Nanobody substitutions on phosphoribosylglycinamide formyltransferase

The target is phosphoribosylglycinamide formyltransferase, an enzyme of purine biosynthesis, and the binder is a nanobody. Everything here, structures and binding outcomes alike, is computed from predicted models, not measured at the bench.

Target sequence: MKKIAVFASGNGSNFQAIVENSHLGYEVDVLICNRPNAYVLERAKNLGINTYVFDHKKYKDRRIYEREIIEFLKDRDIKLIVLAGYMRLFSEVLLEKYDGRIINLHPSLLPDFPGVRAIEDAYNAKAKEMGVTIFYVDSGIDTGDIIVQEGFVYEDESLEDIEVKIHKLEHELYPKTIKAILEDM
Starting nanobody: QVQLVESGGGLVQPGGSLRLSCAASGFTFSKVIMSWVRQAPGEGFEWVSSIDPDGYRDDGDSAKGRFTTSRDDAKNTLYLQMSNLQPEDTGVYYCATREEGDDYYGFGSWGQGTQVTVSS

The predicted pose of the binder on its target:
């Protein structure tokens, strides 16, 4: 079974969904987390997933901890890096090592509504469709090649209802997309 | 209501310096990671630098060695000190928040930007 590494910084609801759907045909080998007190670490413990925890603030330069992460991963046969709420930007060190093998998810139909308030922005704009985008990570901000988008028609739901629909869609789409990418490798 | 207002841009000759400011309101500034992002004409957005609530700085490749990001939490103001400016630094410079989101990667609220033009 092909292995993935998941990067997260916070609550980790997408990490949990990814692990819970590993029966689709992938193994979550490790969670990489840059915040020693993040709730996602409790999720990993409860799910029996190995963790690599670091504090980015203890490093002068992000290239330093990226090299340490690469060293940790080198013998684990990781096929894909999956970002699930990871809040730090990568340098060329990690991007070049895993070129074409890093993916992320954004809760809008990119290029529309880029940014952390994407769901609220789409709601306030009364967008006709709302949804999620999964894409390859490159050196730009949300500029990597799009892998898949899925959405739904806005039918005047409340913001809270939209958030629930988006998160449900994220939790369904991300594991299926991971499986699909790994099958084509 | 979050507001971010950039200022301090202008026309400068190569090798010159500028200091950009971003006045923030509508949120607890001292709890938020603040960032500078720029967009050159006809290009995508490029991350310039970020500064965490505790003062930890993270600089993009273009900023390293030439630009210094700082914050004054008492004044709710983010700063970018730019030195040795070159024509490729020309663009619109935006102040943006990086708020902790459970499942998101990116930038939150954005200002309208301030134009920096470096030409002889």
């Amino acid at each position: 079974m092909k292995k993935i590494a998941v990067f997260a910084s916070g609550n980790g609801s997408n990490f949990q969904a990814i692990v819970e759907n590993s029966h689709l045909g992938y193994e979550v080998d490790v969670l990489i987390c840059n915040r020693p007190n993040a709730y996602v670490l409790e999720r990993a413990k409860n799910l029996g997933i190995n963790t690599y925890v670091f504090d980015h603030k203890k490093y002068k330069d992000r290239r330093i901890y990226e090299r340490e992460i690469i060293e940790f991963l080198k013998d684990r046969d990781i096929k894909l890096i999956v970002l699930a709420g990871y809040m730090r930007l990568f340098s060329e060190v990690l991007l070049e090592k895993y070129d074409g093998r890093i993916i992320n998810l954004h809760p809008s139909l990119l290029p529309d509504f880029p940014g952390v308030r994407a769901i609220e922005d789409a709601y306030n704009a009364k967008a006709k469709e709302m949804g999620v985008t999964i894409f390859y990570v490159d050196s730009g901000i949300d500029t990597g090649d799009i892998i898949v988008q899925e959405g739904f028609v806005y039918e005047d739901e409340s913001l809270e209802d939209i958030e629930v629909k988006i998160h449900k869609l994220e939790h369904e789409l991300y594991p299926k997309t991971i499986k699909a990418i790994l099958e084509d490798m | 209501q979050v507001q971010l207002v950039e200022s301090g841009g202008g026309l400068v000759q190569p090798g010159g310096s500028l200091r950009l400011s971003c006045a923030a309101s509508g949120f607890t500034f001292s709890k938020v990671i603040m960032s500078w992002v720029r967009q050159a004409p006809g290009e995508g957005f490029e991350w310039v630098s970020s500064i965490d609530p505790d003062g930890y700085r993270d600089d993009g490749d273009s900023a390293k060695g030439r630009f210094t990001t700082s914050r004054d939490d008492a004044k709710n103001t983010l700063y970018l000190q730019m030195s040795n400016l070159q024509p490729e630094d020309t663009g619109v410079y935006y102040c943006a928040t990086r708020e902790e989101g459970d499942d998101y990667y990116g930038f939150g609220s954005w200002g309208q930007g301030t134009q920096v033009t470096v030409s002889s």

In the starting model, the nanobody sits with CDR2 over a charged patch of the target and CDR3 along its loops. In CDR2, binder D54 forms a salt bridge with target K57, D52 with R88, and D58 with both R62 and R88, while Y56 lies against H56 and K57. Beside them, framework W47 covers R62 and L89. In CDR3, binder E100 pairs with target R35, R98 hydrogen-bonds to the backbone of M87, D103 bonds with S13 and N14, and Y104 rests on P107 and V116. F107 touches I141 and shares a backbone hydrogen bond with V116.

1. The first variant combines Y105P + G108V in CDR3. In the starting design, Y105 lies against target L89 and N104, while G108 makes only slight contact with V116 and R117. Predicted binding is weaker, so the starting design remains the working design. The model gives no reliable placement for the new residues. One plausible factor is that proline lacks the aromatic ring Y105 lays on the target.

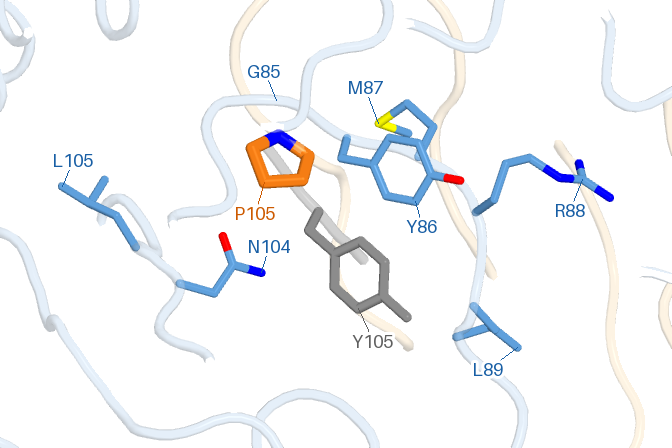
Close-up of Y105P near target residues Y86, M87, L89 and N104, with the old side chain gray, the new one orange and the target blue. In every panel, a dashed line is a polar contact in that particular model; the text counts only contacts that most of the models share.

2. Y56W + D102Q changes one residue in CDR2 and one in CDR3. Y56 touches target H56 and K57 and hydrogen-bonds to the backbone of H56 and Y59; D102 rests on N11. The variant comes out far ahead in the prediction and becomes the working design. W56 keeps the tyrosine's contacts and extends to Y65 and R88, whereas Q102 only grazes N11 and H167. The larger aromatic surface of tryptophan probably helps, though the pair was not separated.

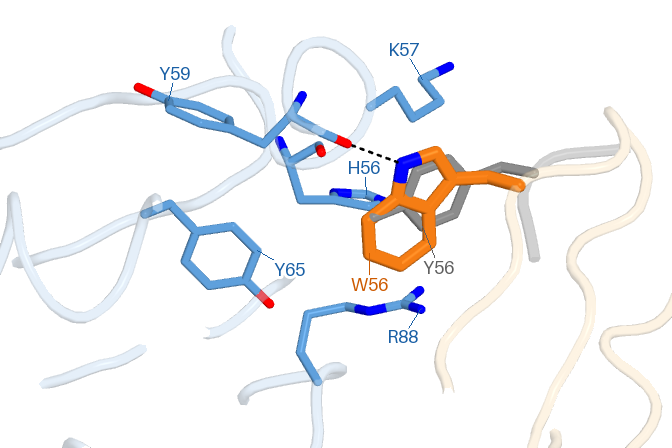
Close-up of Y56W with target residues H56, K57, Y59, Y65 and R88.

3. G101F + G108L replaces two CDR3 glycines with bulky, greasy side chains. Both glycines make only light contact, G101 with target V116 and G108 with V116 and R117. Predicted binding is much weaker, and the working design stands. No dependable pose emerges, so there are no new contacts to interpret. Added bulk where the glycines sit close to the target may be the difficulty.

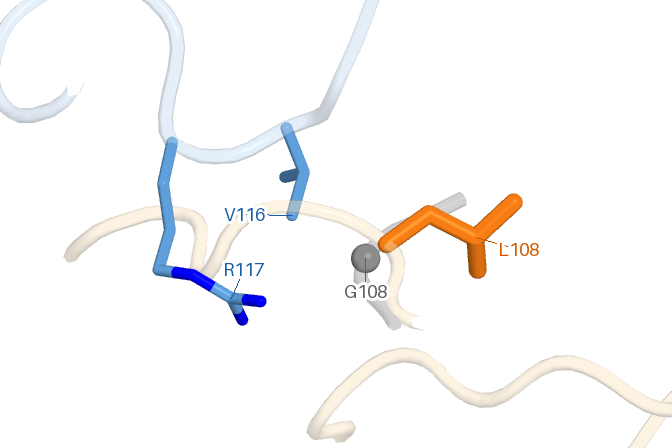
Close-up of G108L, laid onto the earlier design's pose, beside target residues V116 and R117.

4. D58E + G101Y lengthens an acid in CDR2 and puts an aromatic residue in CDR3. D58 forms salt bridges with target R62 and R88, and G101 lightly touches V116. This variant is predicted to bind more strongly and is carried forward. E58 keeps the R88 salt bridge but gives up R62. Y101 now lies on R117 and hydrogen-bonds to E163, which Q102 also reaches. The likeliest gain is the tyrosine, which offers both a ring and a polar hydroxyl where glycine had no side chain.

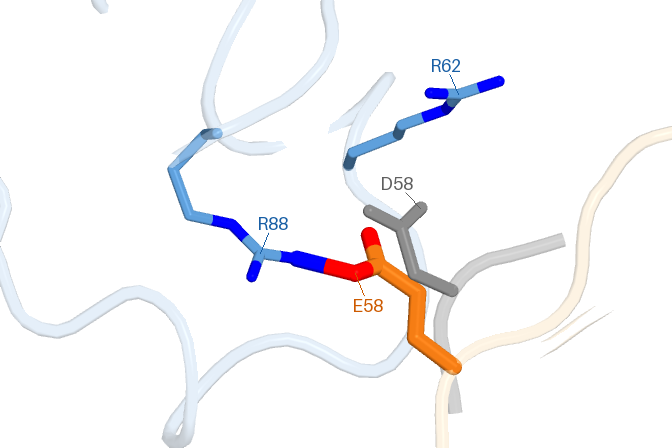
Close-up of D58E with target residues R62 and R88.

5. R98Q + D103P alters two polar CDR3 contacts. R98 hydrogen-bonds to the backbone of target M87; D103 does the same with the backbone of N11 and G12 and also rests on N11. The result is a much weaker predicted binder, so the working design is unchanged. The interface cannot be placed with confidence. Proline cannot replace the hydrogen bonds of an aspartate side chain, which may account for part of the loss; the share due to R98Q is unclear.

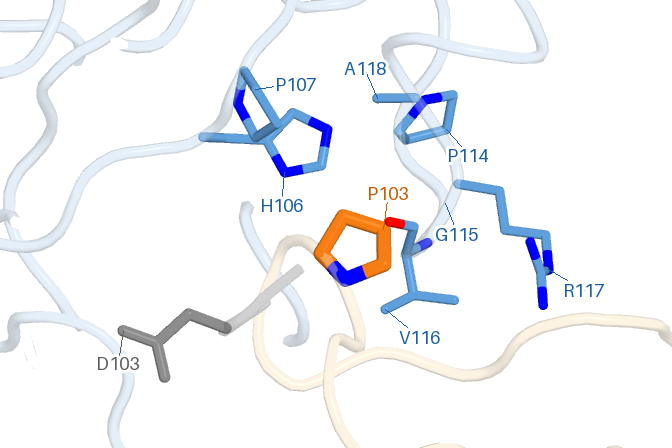
Close-up of D103P, laid onto the earlier design's pose, near target residues H106, P107, V116 and R117.

6. R98Y + Y105F revisits position 98 and trims a hydroxyl from position 105. R98 still bonds to the backbone of target M87, and Y105 now lies across S9, G85, Y86 and M87. Predicted binding is stronger, and both substitutions are kept in the working design. Y98 retains the M87 hydrogen bond and adds side-chain contact with that methionine. F105 holds all its predecessor's contacts and gains G10. Aromatic surface seems to suit this mostly uncharged stretch of the target, although either change could be responsible.

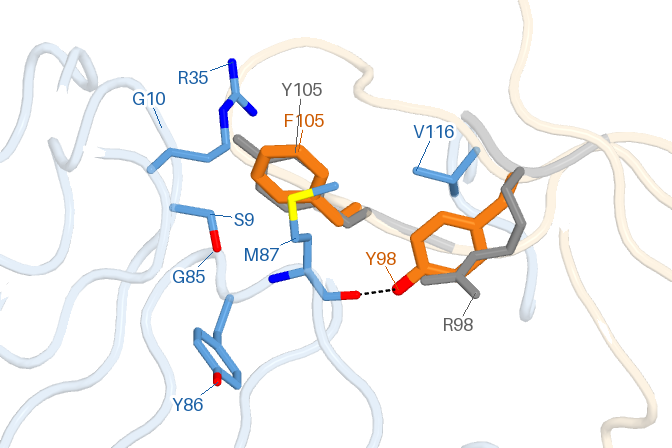
Close-up of R98Y and Y105F with target residues S9, G10, Y86 and M87.

7. W56N + F105P removes an aromatic ring from each of two loops. W56 covers target H56 and K57 and bonds to the backbone of K57; F105 spans S9, G10, G85, Y86 and M87. The variant falls behind in the prediction, leaving the working design in place. N56 finds no lasting partner, and P105 keeps only Y86 and M87. The salt bridges from binder D52 to K57 and D61 to R63 also disappear, despite new contacts with I141 from V37 and F45. Lost aromatic surface is a reasonable explanation.

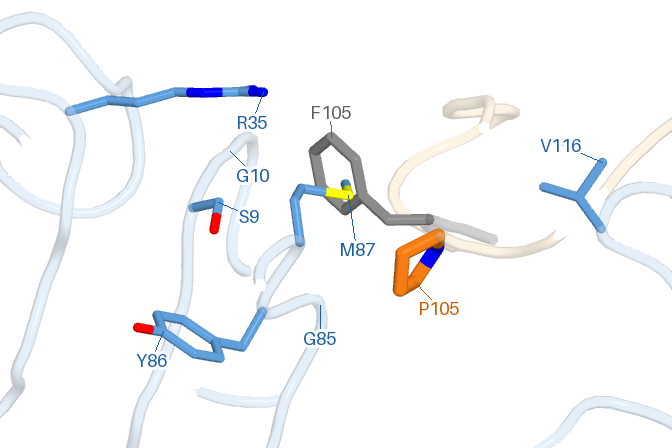
Close-up of F105P with target residues S9, G10, Y86 and M87.

8. E99R + G106R brings two positive charges into CDR3. E99 touches target V116 and forms a salt bridge with R117; G106 only skims V116. Predicted binding drops sharply, and the working design holds. R106 does gain contact and a hydrogen bond with V116, but R99 loses the salt bridge, and Y101 no longer covers R117. Placing arginine near the target's own R117 probably replaces attraction with repulsion.

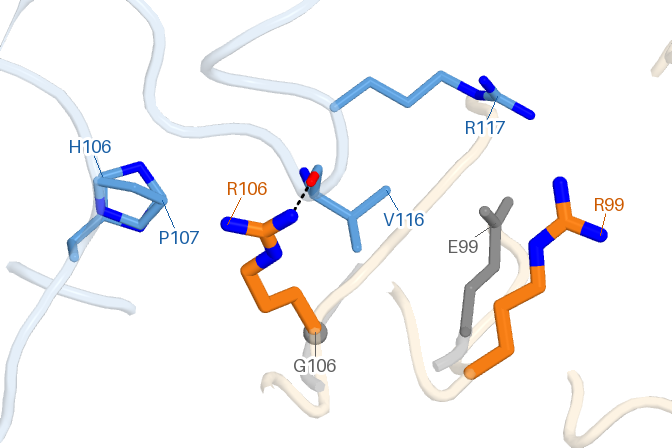
Close-up of E99R and G106R near target residues P107, V116 and R117.

9. E100R + D103T changes two acidic CDR3 residues. E100 forms a salt bridge with target R35, and D103 hydrogen-bonds to S13. The variant comes out far behind in the prediction, so nothing is carried forward. The model offers no trustworthy pose. Reversing the charge opposite R35 is a likely problem, but the contribution of D103T cannot be separated.

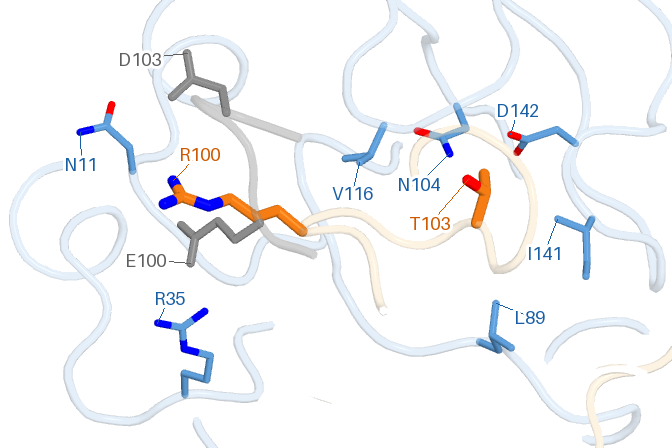
Close-up of E100R and D103T, laid onto the earlier design's pose, with target residues N11, R35 and L89.

10. Y98M + Y101E replaces two CDR3 tyrosines. Y98 touches target M87 and bonds to its backbone, while Y101 lies on V116 and R117. Much weaker binding is predicted, and the working design stays. M98 moves to L89, E101 makes only glancing contact with V116 and R117, and Q102 loses E163. A negative charge near the target's E120 and E163 may be unwelcome, even with R117 close by.

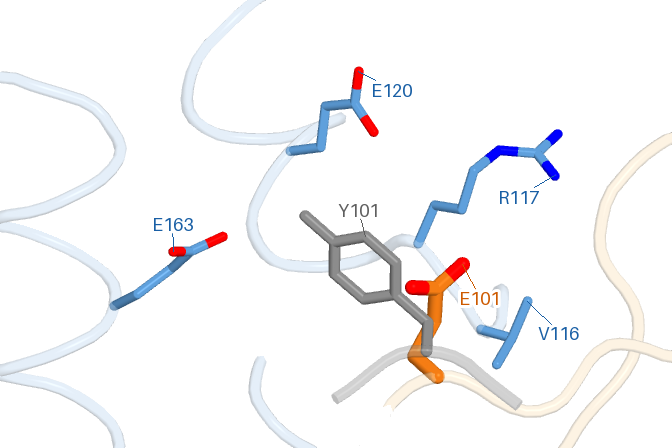
Close-up of Y101E with target residues V116, R117, E120 and E163.

11. Y101E + F105G tests the same acid beside a different partner. Y101 covers target V116 and R117, and F105 spans S9 through M87 by way of G10, G85 and Y86. Again the prediction is far weaker, with no change to the working design. E101 has no stable contact, G105 retains only faint touches on M87 and V116, and Q102 again loses E163. Glycine has no side chain to replace the phenylalanine's surface, which likely adds to the cost.

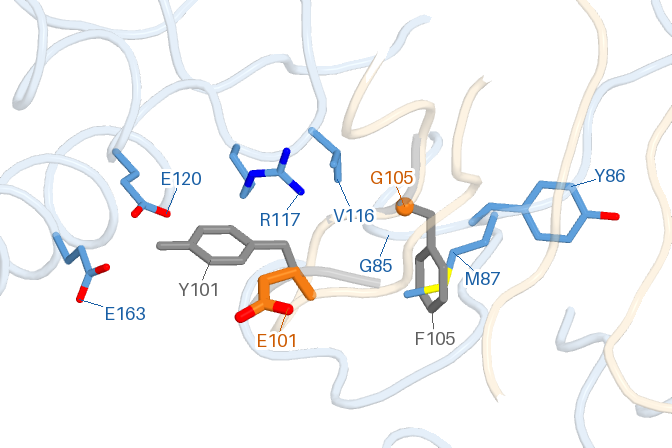
Close-up of Y101E and F105G with target residues Y86, M87, R117 and E163.

12. G106P + G108I substitutes two more CDR3 glycines. G106 lightly touches target V116, and G108 does the same with V116 and R117. The variant is predicted to bind far less well and is set aside. With no reliable pose, the contacts do not explain the result; extra bulk at these close-fitting glycines is one possibility.

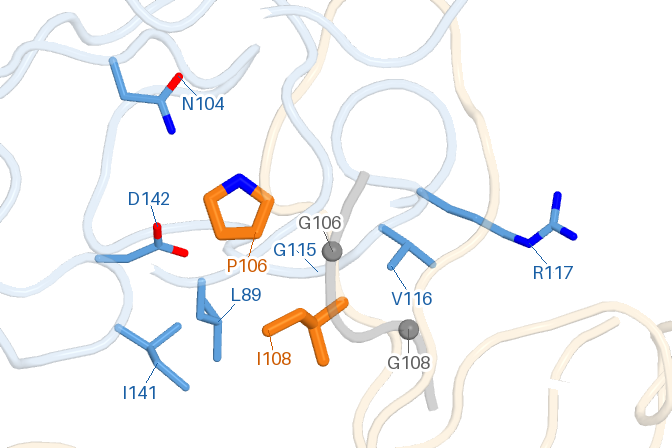
Close-up of G106P and G108I near target residues V116, R117 and I141.

13. Y98D + Y101H returns to the two tyrosines. Y98 contacts target M87 and bonds to its backbone; Y101 rests on V116 and R117. Predicted binding is much weaker, and the working design is retained. H101 keeps both neighbors and gains a hydrogen bond to E120, but D98 has no settled contact. Small, charged aspartate is a poor substitute for an aromatic ring against M87, which may explain much of the loss.

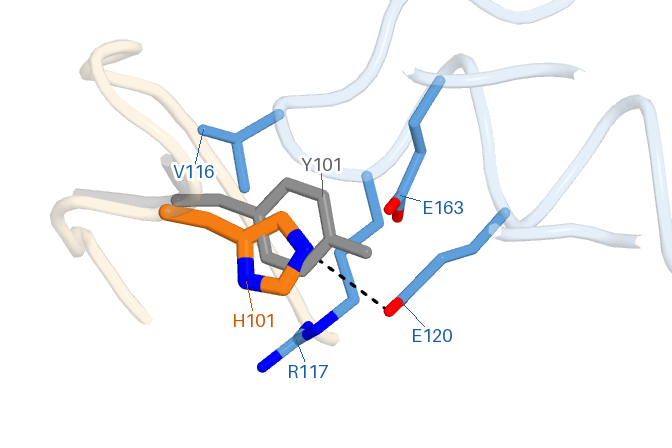
Close-up of Y101H with target residues V116, R117, E120 and E163.

14. Y101W + F105W enlarges two aromatic residues. Y101 covers target V116 and R117, while F105 spans S9, G10, G85, Y86 and M87. Predicted binding is about level, so the working design is not replaced. W101 extends to I119 and E120, but W105 keeps only Y86 and M87. Contact gained at one position and lost at the other may roughly cancel.

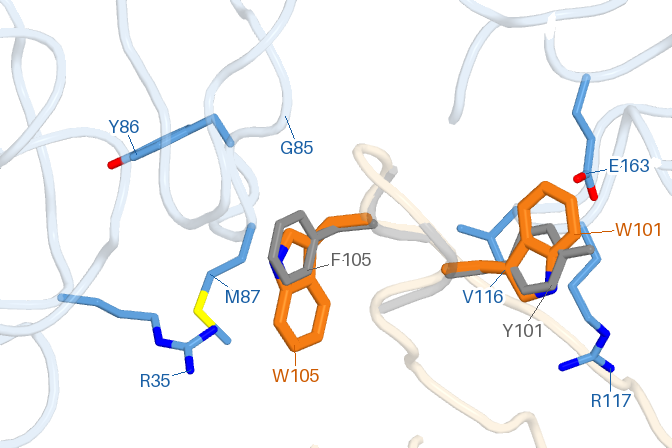
Close-up of Y101W and F105W with target residues Y86, M87, V116 and R117.

15. I33G + E99S reaches into CDR1 as well as CDR3. I33 makes slight contact with target M87; E99 touches V116 and pairs with R117. The variant lands far behind in the prediction, and the working design remains. The nanobody settles differently, G33 has no lasting contact, and S99 only brushes M87. Y98 also loses its hydrogen bond to M87. Serine carries no charge to pair with R117, a likely part of the loss.

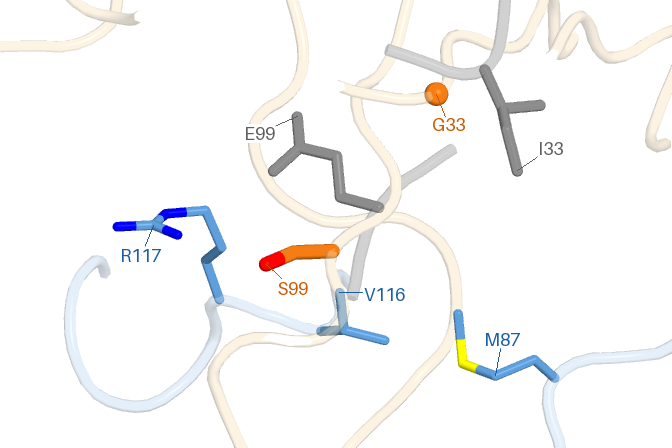
Close-up of I33G and E99S with target residues M87, V116 and R117.

16. D103K + F107D makes one CDR3 residue basic and another acidic. D103 hydrogen-bonds to target S13; F107 lies on I141 and shares a backbone hydrogen bond with V116. Predicted binding is far weaker, and the working design is unchanged. No credible pose is available. A charged aspartate is probably a poor match for greasy I141, though D103K may also contribute.

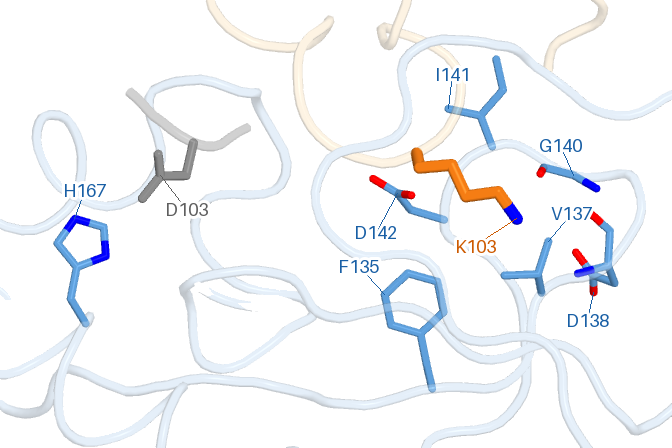
Close-up of D103K, laid onto the earlier design's pose, with target residues I141, D142 and H167.

The best design overall is therefore the one reached with R98Y + Y105F, which also carries Y56W, D102Q, D58E and G101Y. Its predicted binding is far stronger than that of the starting nanobody.

Final nanobody: QVQLVESGGGLVQPGGSLRLSCAASGFTFSKVIMSWVRQAPGEGFEWVSSIDPDGWREDGDSAKGRFTTSRDDAKNTLYLQMSNLQPEDTGVYYCATYEEYQDYFGFGSWGQGTQVTVSS

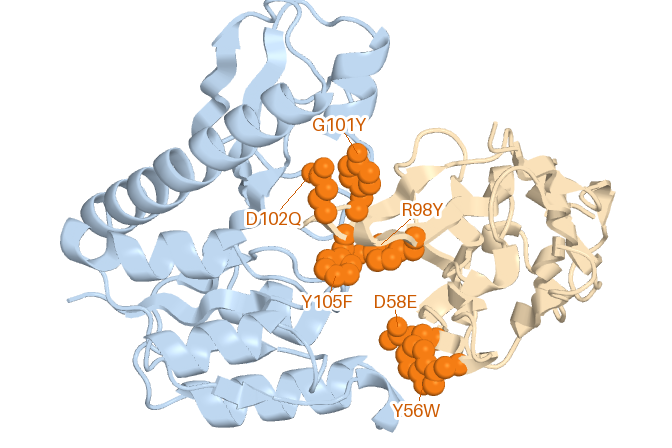
The whole final complex, with the target pale blue, the binder pale orange and the side chains that differ from the start shown as orange spheres.

The predictions favor a binder that matches this target's charges and lays aromatic rings on its loops. In CDR2, that means acids at 52, 54 and 58 facing target K57 and R88, with a broad aromatic at 56 over H56 and K57. In CDR3, E99 and E100 answer R117 and R35, and reversing either charge accompanies a large predicted loss. Tyrosine at 98 suits M87 better than the glutamine, methionine or aspartate tried there. Position 101 favors tyrosine, with tryptophan a possible alternative, while phenylalanine, glutamate and histidine all appear in weaker variants. Position 105 wants an aromatic ring, not proline or glycine. D103 is best left alone, since proline, threonine and lysine all coincide with large losses, and F107 belongs against I141. The glycines at 106 and 108 are also best kept. Because every variant changes two residues at once, these are preferences for a position, not proven effects of single substitutions.